# Mutating a nanobody against a DUF6894 domain-containing protein

The target, a DUF6894 domain-containing protein from Rhizobiaceae: MPRYYFQIVERNAVLDDLDGADVASLAEARREAERAIREIAAEHLKIERKLELTSIQIRDEAGDVVASVTYDEAMDDILP

The starting nanobody, numbered sequentially along its chain: DVQLVESGGGLVQPGGSLRLSCAASGDIFSINATGWYRQAPGKQRELVATITSGGDINYADSVKGRFTISRDNAKNTVYLQMNSLRPEDTAVYYCNAVVYPTRSVRVHYWGQGTLVTVSS

This is the structural model for those sequences.
């Protein structure tokens, strides 16, 4: 399985993924990033905290950004 | 977001002991694991000890039997008791908290670090 790294991009910080994950394809990695954004957003709504996340960047083992999933993209089918 | 504040670092003689503390605040109910990493000069940051929200504990081989991680849920604080300290334990020690939004995505939060120096 290919290995991808999910870098959390926030307004004033970047949170690196130390471990990565084996995911069947880039398409599946994008779906994982979308789910993660929705989970993070939902948790912040529950505790009434400002969401700092703007996107998740997906990197391959070479360190190259192979996809970027924004908050707006992840929420497109969920919110009006 | 999770904010972590470490304390307890300092200078100690070989064979001595220190106790590190890490107080967590913010989105603490979403934390899946907490722990300690360390980074010595010229080396990569390495795992020292972790404790999951379920109470499962893991140690790096280099510290087993000398270091003990524990948690006080009432204070939202994680401790690292370091005994039988050696010069090779000299490093900046970082508190870490991990949130798992999904099976594949892990979000790491870090404290600012506390220096531990074991005198030669």
């Amino acid at each position: 399985m290919p290995r991808y790294y999910f870098q959390i991009v926030e307004r004033n910080a970047v949170l690196d993924d130390l471990d990565g994950a084996d995911v069947a394809s880039l398409a599946e990695a994008r779906r994982e990033a979308e789910r993660a954004i929705r989970e993070i957003a939902a948790e912040h709504l529950k505790i009434e905290r400002k969401l700092e996340l703007t996107s998740i960047q997906i990197r391959d083992e070479a360190g190259d950004v192979v996809a970027s999933v924004t908050y707006d993209e992840a929420m497109d089918d969920i919110l009006p | 977001d999770v904010q972590l504040v470490e304390s307890g670092g300092g200078l100690v003689q070989p064979g001595g002991s220190l106790r590190l503390s890490c107080a967590a605040s913010g989105d603490i109910f979403s934390i899946n694991a907490t722990g300690w990493y360390r980074q010595a000069p010229g080396k990569q940051r390495e795992l020292v000890a972790t404790i999951t929200s379920g109470g499962d504990i893991n140690y790096a081989d280099s510290v087993k039997g000398r270091f003990t991680i524990s948690r006080d849920n009432a204070k939202n604080t994680v401790y690292l008791q370091m005994n039988s300290l050696r010069p090779e334990d000299t490093a900046v020690y970082y508190c870490n908290a991990v949130v798992y939004p999904t099976r594949s995505v892990r979000v790491h939060y870090w404290g600012q670090g506390t220096l531990v120096t074991v005198s030669s």

Nothing here was measured, and every structure and effect on binding is a model's prediction.

Step 1. In the starting design, our first template, binder S30 in CDR1 grazes target E43, and Y109 in CDR3 rests against target L15. Does S30R+Y109H weaken or strengthen the grip? Prediction: it weakens it. The model cannot place this variant reliably, so there are no new contacts to read. Histidine may cover a leucine less well than tyrosine does, but either mutation could be responsible.

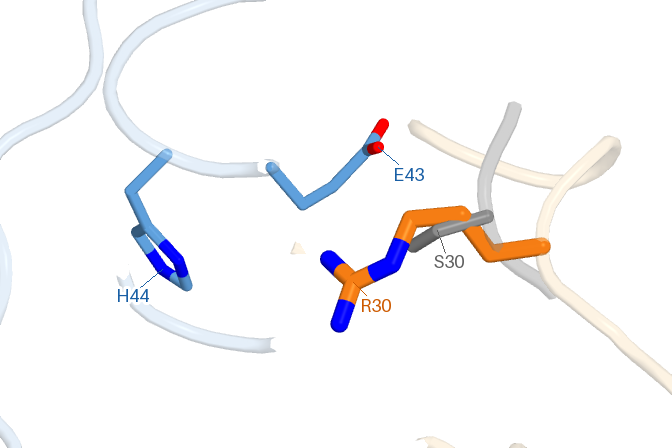
S30R near target E43 and H44, with the old side chain gray, the new one orange and target residues blue. Only one of the repeated predictions is pictured each time, with dashes for its possible hydrogen bonds; the text follows the consensus of the predictions, so the two can differ.

Step 2. In CDR1, D27 hydrogen-bonds to target H44 and touches I47, while F29 has no lasting partner. In CDR3, H108 lies against target L18. Is D27Q+F29S+H108W beneficial? Prediction: yes, and it becomes the template. W108 spreads over target D17, L18 and D19 and hydrogen-bonds to D17. Q27 keeps only I47, and S29 stays unengaged. Elsewhere, binder S104 gains target F6, while binder D1 loses its backbone bond to H44 and Y109 leaves L15. Tryptophan's broad ring and NH donor plausibly suit a loop mixing leucine with aspartates, though the three mutations share the result.

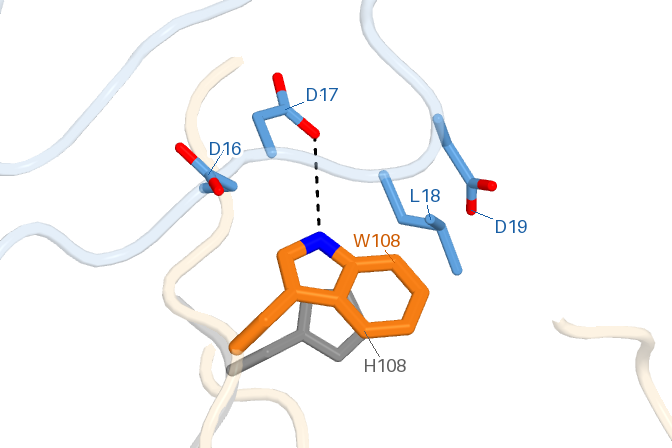
H108W beside target D16, D17, L18 and D19.

Step 3. In CDR3, P101 sits against A36 and I40 on a target helix. S104 touches target F6 and E32, with a backbone hydrogen bond to E32. Is binding up, down or flat after P101F+S104D? Prediction: far down. No dependable complex emerges. Aspartate may be repelled by E32, and phenylalanine may crowd the helix.

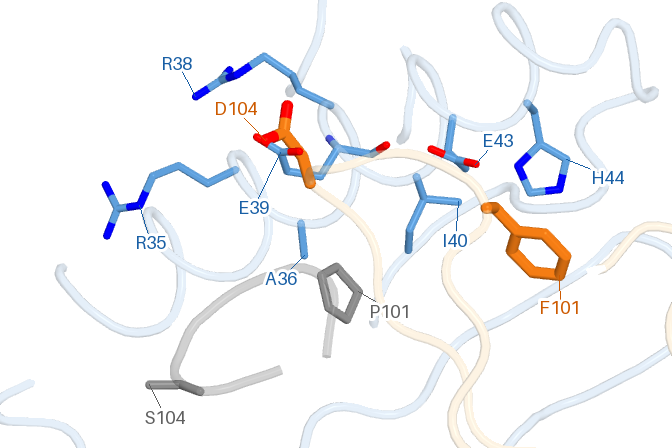
P101F+S104D laid onto the template's pose, with target R35, A36, E39, I40 and E43 among the residues drawn.

Step 4. Further along CDR3, R106 hydrogen-bonds to the backbone of target G20, and V107 meets I8 on a target strand. Does R106K+V107P loosen or tighten the hold? Prediction: it loosens it greatly. The binder's position becomes uncertain. Lysine preserves the charge, whereas proline removes a backbone NH and restricts the loop's shape, making V107P the likelier, though unproven, cause.

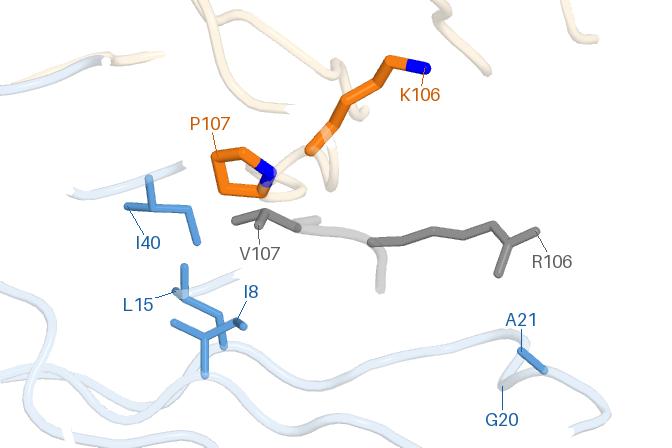
R106K+V107P laid onto the template's pose, near target I8, L15, G20, A21 and I40.

Step 5. Binder Q27 touches target I47, and W108 covers D17 to D19, bonding to D17. Does Q27D+W108H, which restores two starting residues, help engagement? Prediction: no, it is detrimental. D27 still touches I47. H108 keeps L18 and hydrogen-bonds to D19 but gives up D17. Binder R106 gains contact with D19, and S104 loses its backbone bond to E32. Since S29 remains, F29S alone seems not to explain the earlier gain; the contacts point toward tryptophan without isolating it.

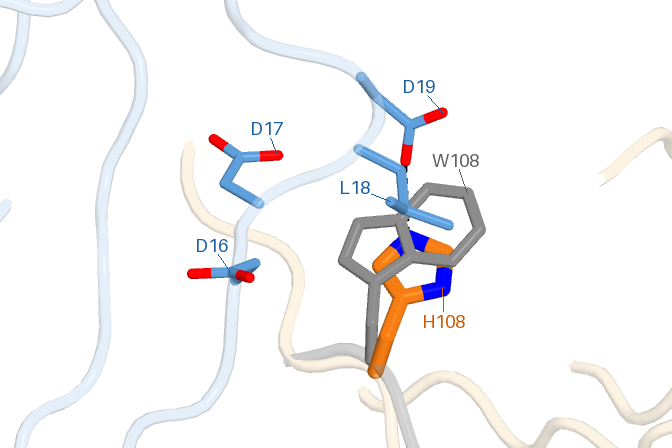
W108H beside target D16, D17, L18 and D19.

Step 6. R103 in CDR3 only brushes target E32. Up, down or flat after R103K? Prediction: flat, so the template stays. K103 makes the same glancing contact. With so little of the side chain engaged, one long positive residue apparently serves as well as another.

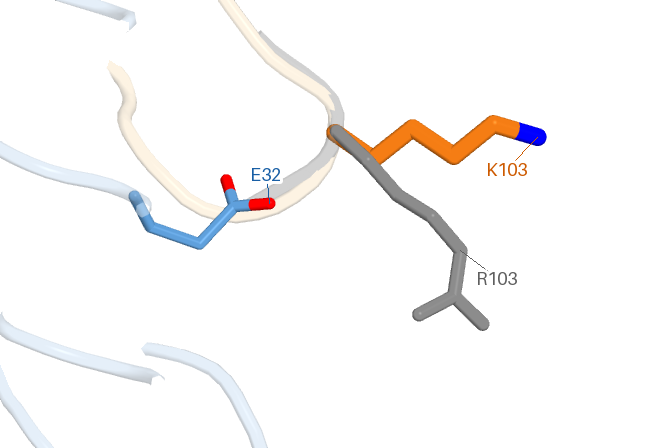
R103K near target E32.

Step 7. Binder S30 skims target E43. T102 in CDR3 hydrogen-bonds to E32 and nestles against R35 and A36, while S104 meets F6 and E32. Does S30N+T102I+S104M weaken or strengthen the grip? Prediction: it weakens it sharply. The model finds no convincing arrangement. Two small hydroxyl-bearing residues give way to larger nonpolar ones, which probably suits the charged E32 poorly, although S30N may contribute.

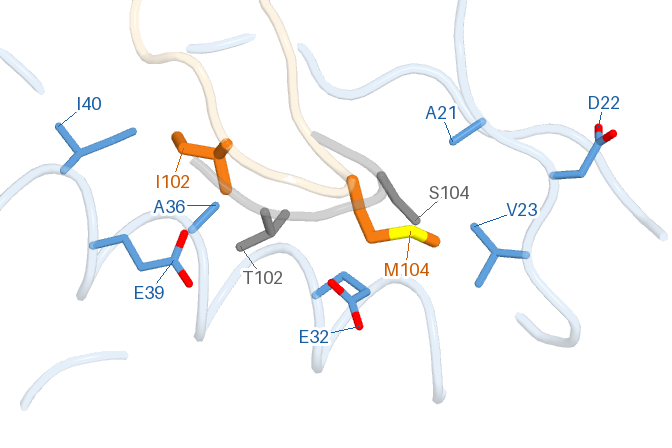
T102I+S104M, with target A21, D22, V23, E32, A36, E39 and I40.

Step 8. Binder S30 and R103 lie at the fringes of target E43 and E32 respectively, and V107 contacts I8. Can S30D+R103F+V107I be counted as beneficial? Prediction: no, it is very detrimental. The docking is unreliable. Adding a negative charge and removing a positive one may both hurt near these glutamates, and isoleucine may fit less well than valine, but the effects cannot be separated.

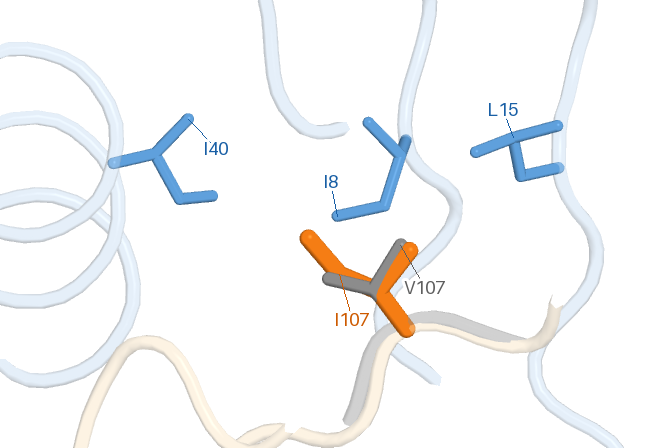
V107I laid onto the template's pose, near target I8, L15 and I40.

Step 9. Binder T102 and S104 both hydrogen-bond to target E32, with T102 also against R35 and A36, and S104 against F6. Where does binding go after T102R+S104D: up, down or nowhere? Prediction: far down. No trustworthy binding mode appears. Arginine could pair with E32, but it also brings bulk and like charge toward R35, while aspartate would face an acid.

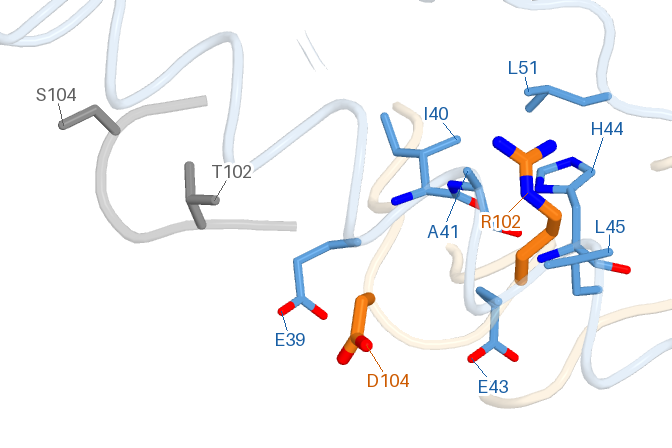
T102R+S104D laid onto the template's pose, with target E39, I40, E43 and H44 among the residues drawn.

Step 10. Binder R106 donates a hydrogen bond to the backbone of target G20. Does R106Y slacken or firm up the grip? Prediction: it slackens it greatly. The model no longer settles on a placement, and here a single mutation is responsible. The neighboring target loop carries D16, D17 and D19, so a flexible positive side chain probably suits it much better than a neutral ring.

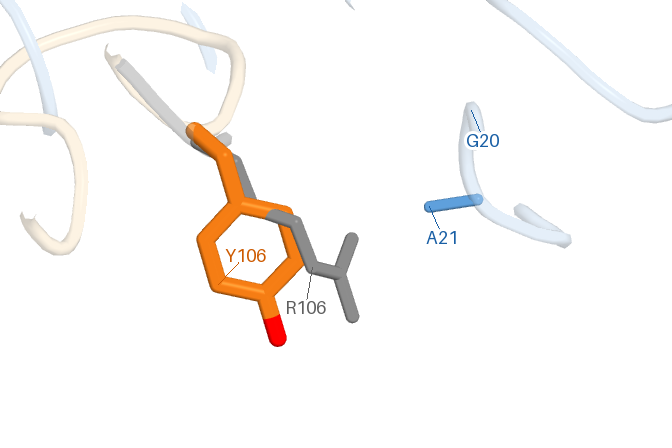
R106Y laid onto the template's pose, near target G20 and A21.

Step 11. G54 in CDR2 has no steady partner, and P101 leans on target A36 and I40. Is G54D+P101K good for engagement? Prediction: yes, and this is the new template. K101 keeps A36 and I40 and adds a salt bridge to E43, while D54 stays out of contact. Binder R106 gains a salt bridge to D19, and Q27 slips from I47. Lysine can lay its hydrocarbon stem along nonpolar residues and present its charge to a glutamate. That makes P101K the likely contributor, though it is not tested alone.

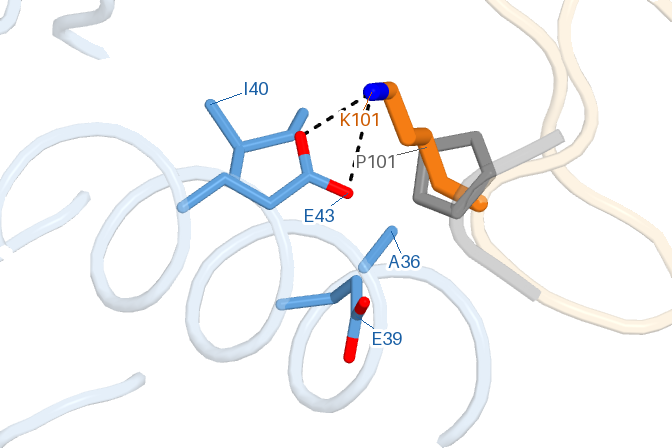
P101K beside target A36, E39, I40 and E43.

Step 12. Binder Q27 now only grazes target I47, while V107 still meets I8. Up, down or flat after Q27V+V107F? Prediction: far down. V27 remains marginal, F107 touches I40 as well as I8, and binder D1 gains a hydrogen bond to H44. These added contacts do not explain the loss. The ring may strain a site better sized for valine, but Q27V cannot be cleared.

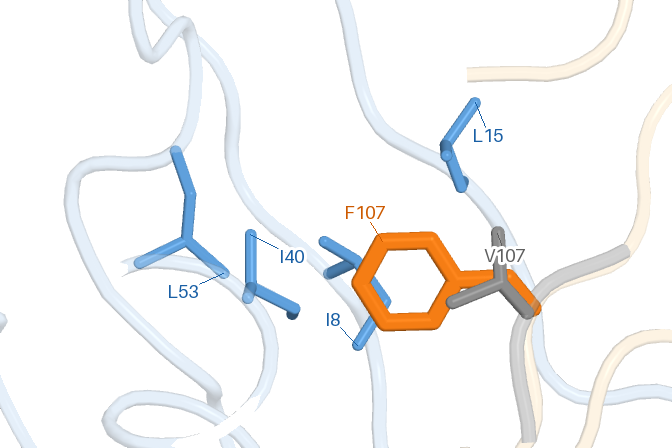
V107F among target I8, L15, I40 and L53.

Step 13. In this template, binder R106 forms a salt bridge with target D19 and a hydrogen bond to the G20 backbone. Does R106K by itself weaken or strengthen the hold? Prediction: it strengthens it, and the mutation joins the template. K106 keeps the G20 bond and moves its salt bridge to D17. Its compact charged tip may fit this acidic loop better. The result also adds suspicion to V107P in step 4, although the template differed then.

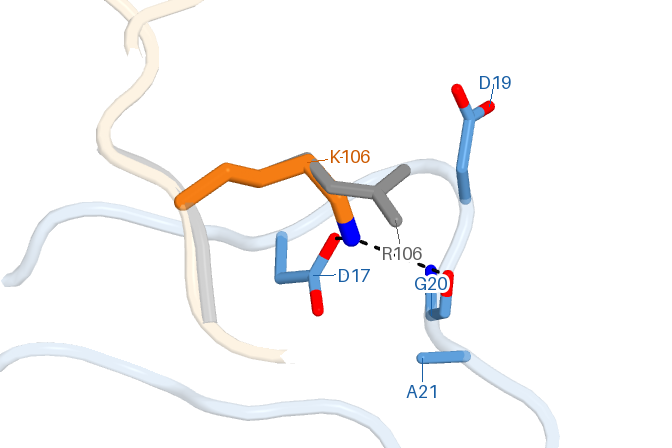
R106K beside target D17, D19, G20 and A21.

Step 14. Binder T102 bonds to target E32 and lies against R35 and A36, while W108 spans D17 to D19. Does T102R+W108H benefit engagement? Prediction: no, it is strongly detrimental. R102 keeps R35 and A36 and forms a salt bridge with E32, but sits close to the like charge of R35. H108 retains only L18. Binder K101 also loses A36, and V105 loses E32. The new salt bridge seemingly cannot offset repulsion and lost packing, though each mutation's share is unknown.

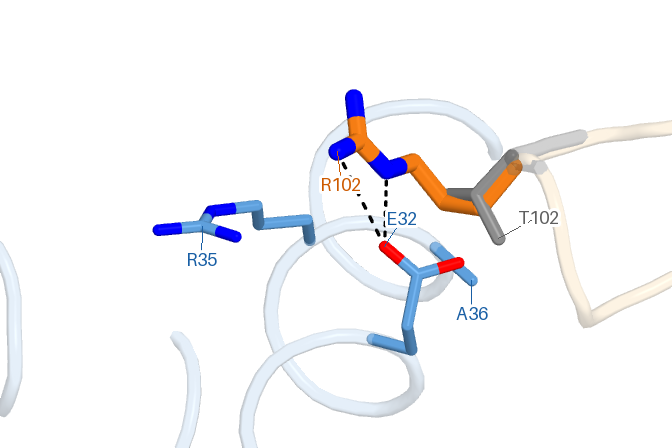
T102R beside target E32, R35 and A36.

Step 15. Binder R103 now has a backbone hydrogen bond to target E32. S104 bonds to E32 through both backbone and side chain, and touches F6. Is binding up, down or flat after R103E+S104G? Prediction: far down. The modelled complex is too uncertain to interpret. Glutamate puts like charge near E32, and glycine removes a hydroxyl and loosens the loop; either could undo this group of bonds.

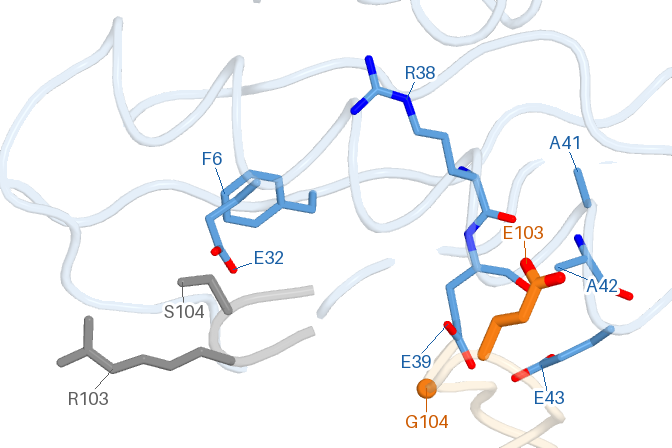
R103E+S104G laid onto the template's pose, with target F6, E32, R38 and E39 among the residues drawn.

Step 16. Binder T102 still hydrogen-bonds to target E32 while touching R35 and A36. Does T102D weaken or strengthen the grip? Prediction: it weakens it greatly. The model cannot position the binder with confidence. Aspartate might attract R35, but it replaces a hydrogen-bond donor with a negative charge beside E32. Threonine's small size and hydroxyl seem to matter together, consistent with the losses in variants carrying isoleucine or arginine here.

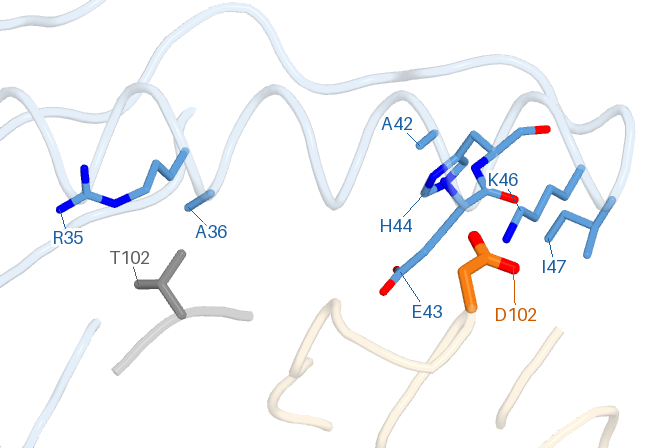
T102D laid onto the template's pose, with target R35, A36, E43 and H44 among the residues drawn.

The best design is the template from step 13, carrying D27Q+F29S+G54D+P101K+R106K+H108W. It has a confidently modelled interface and is predicted to bind far better than the start.

Its sequence: DVQLVESGGGLVQPGGSLRLSCAASGQISSINATGWYRQAPGKQRELVATITSDGDINYADSVKGRFTISRDNAKNTVYLQMNSLRPEDTAVYYCNAVVYKTRSVKVWYWGQGTLVTVSS

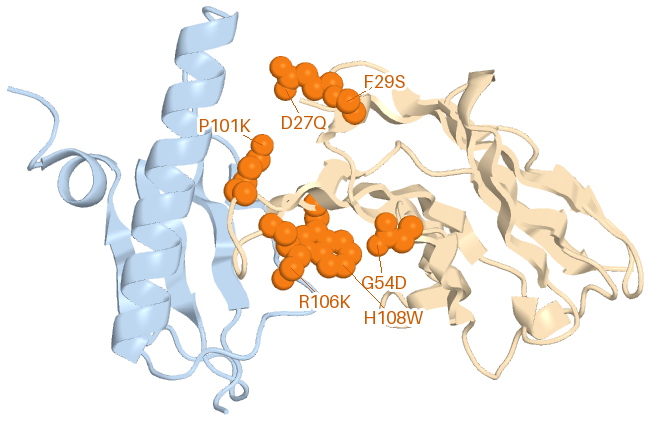
The final complex, with the target pale blue, the binder pale orange and the side chains that differ from the start as orange spheres.

What, then, does this target want? The predictions favor an interface carried by CDR3. Along the target helix, they favor lysine at binder position 101, lying over A36, E39 and I40 and pairing with E43. Around target E32, they favor small hydroxyl-bearing residues, T102 and S104, supported by the backbone of R103 and by V105 against F6, E32 and A36. Lysine serves about as well as arginine at 103.

At the target's acidic loop, the predictions favor a positive charge at binder position 106, preferably lysine, reaching D17 and the G20 backbone. They also favor tryptophan at 108, covering D17 to D19 and donating a hydrogen bond. The binder's framework assists, with Y37 and W110 against L18 and D1 paired with R49.

The clearest things to avoid are aspartate at binder position 102 and tyrosine at 106, each predicted to be very damaging alone. With less certainty, because the mutations came in combinations, the predictions also discourage bulk at 102, phenylalanine at 101, acids at 103 or 104, methionine or glycine at 104, histidine at 108, and replacing V107, even though that valine is not among the final design's main contacts.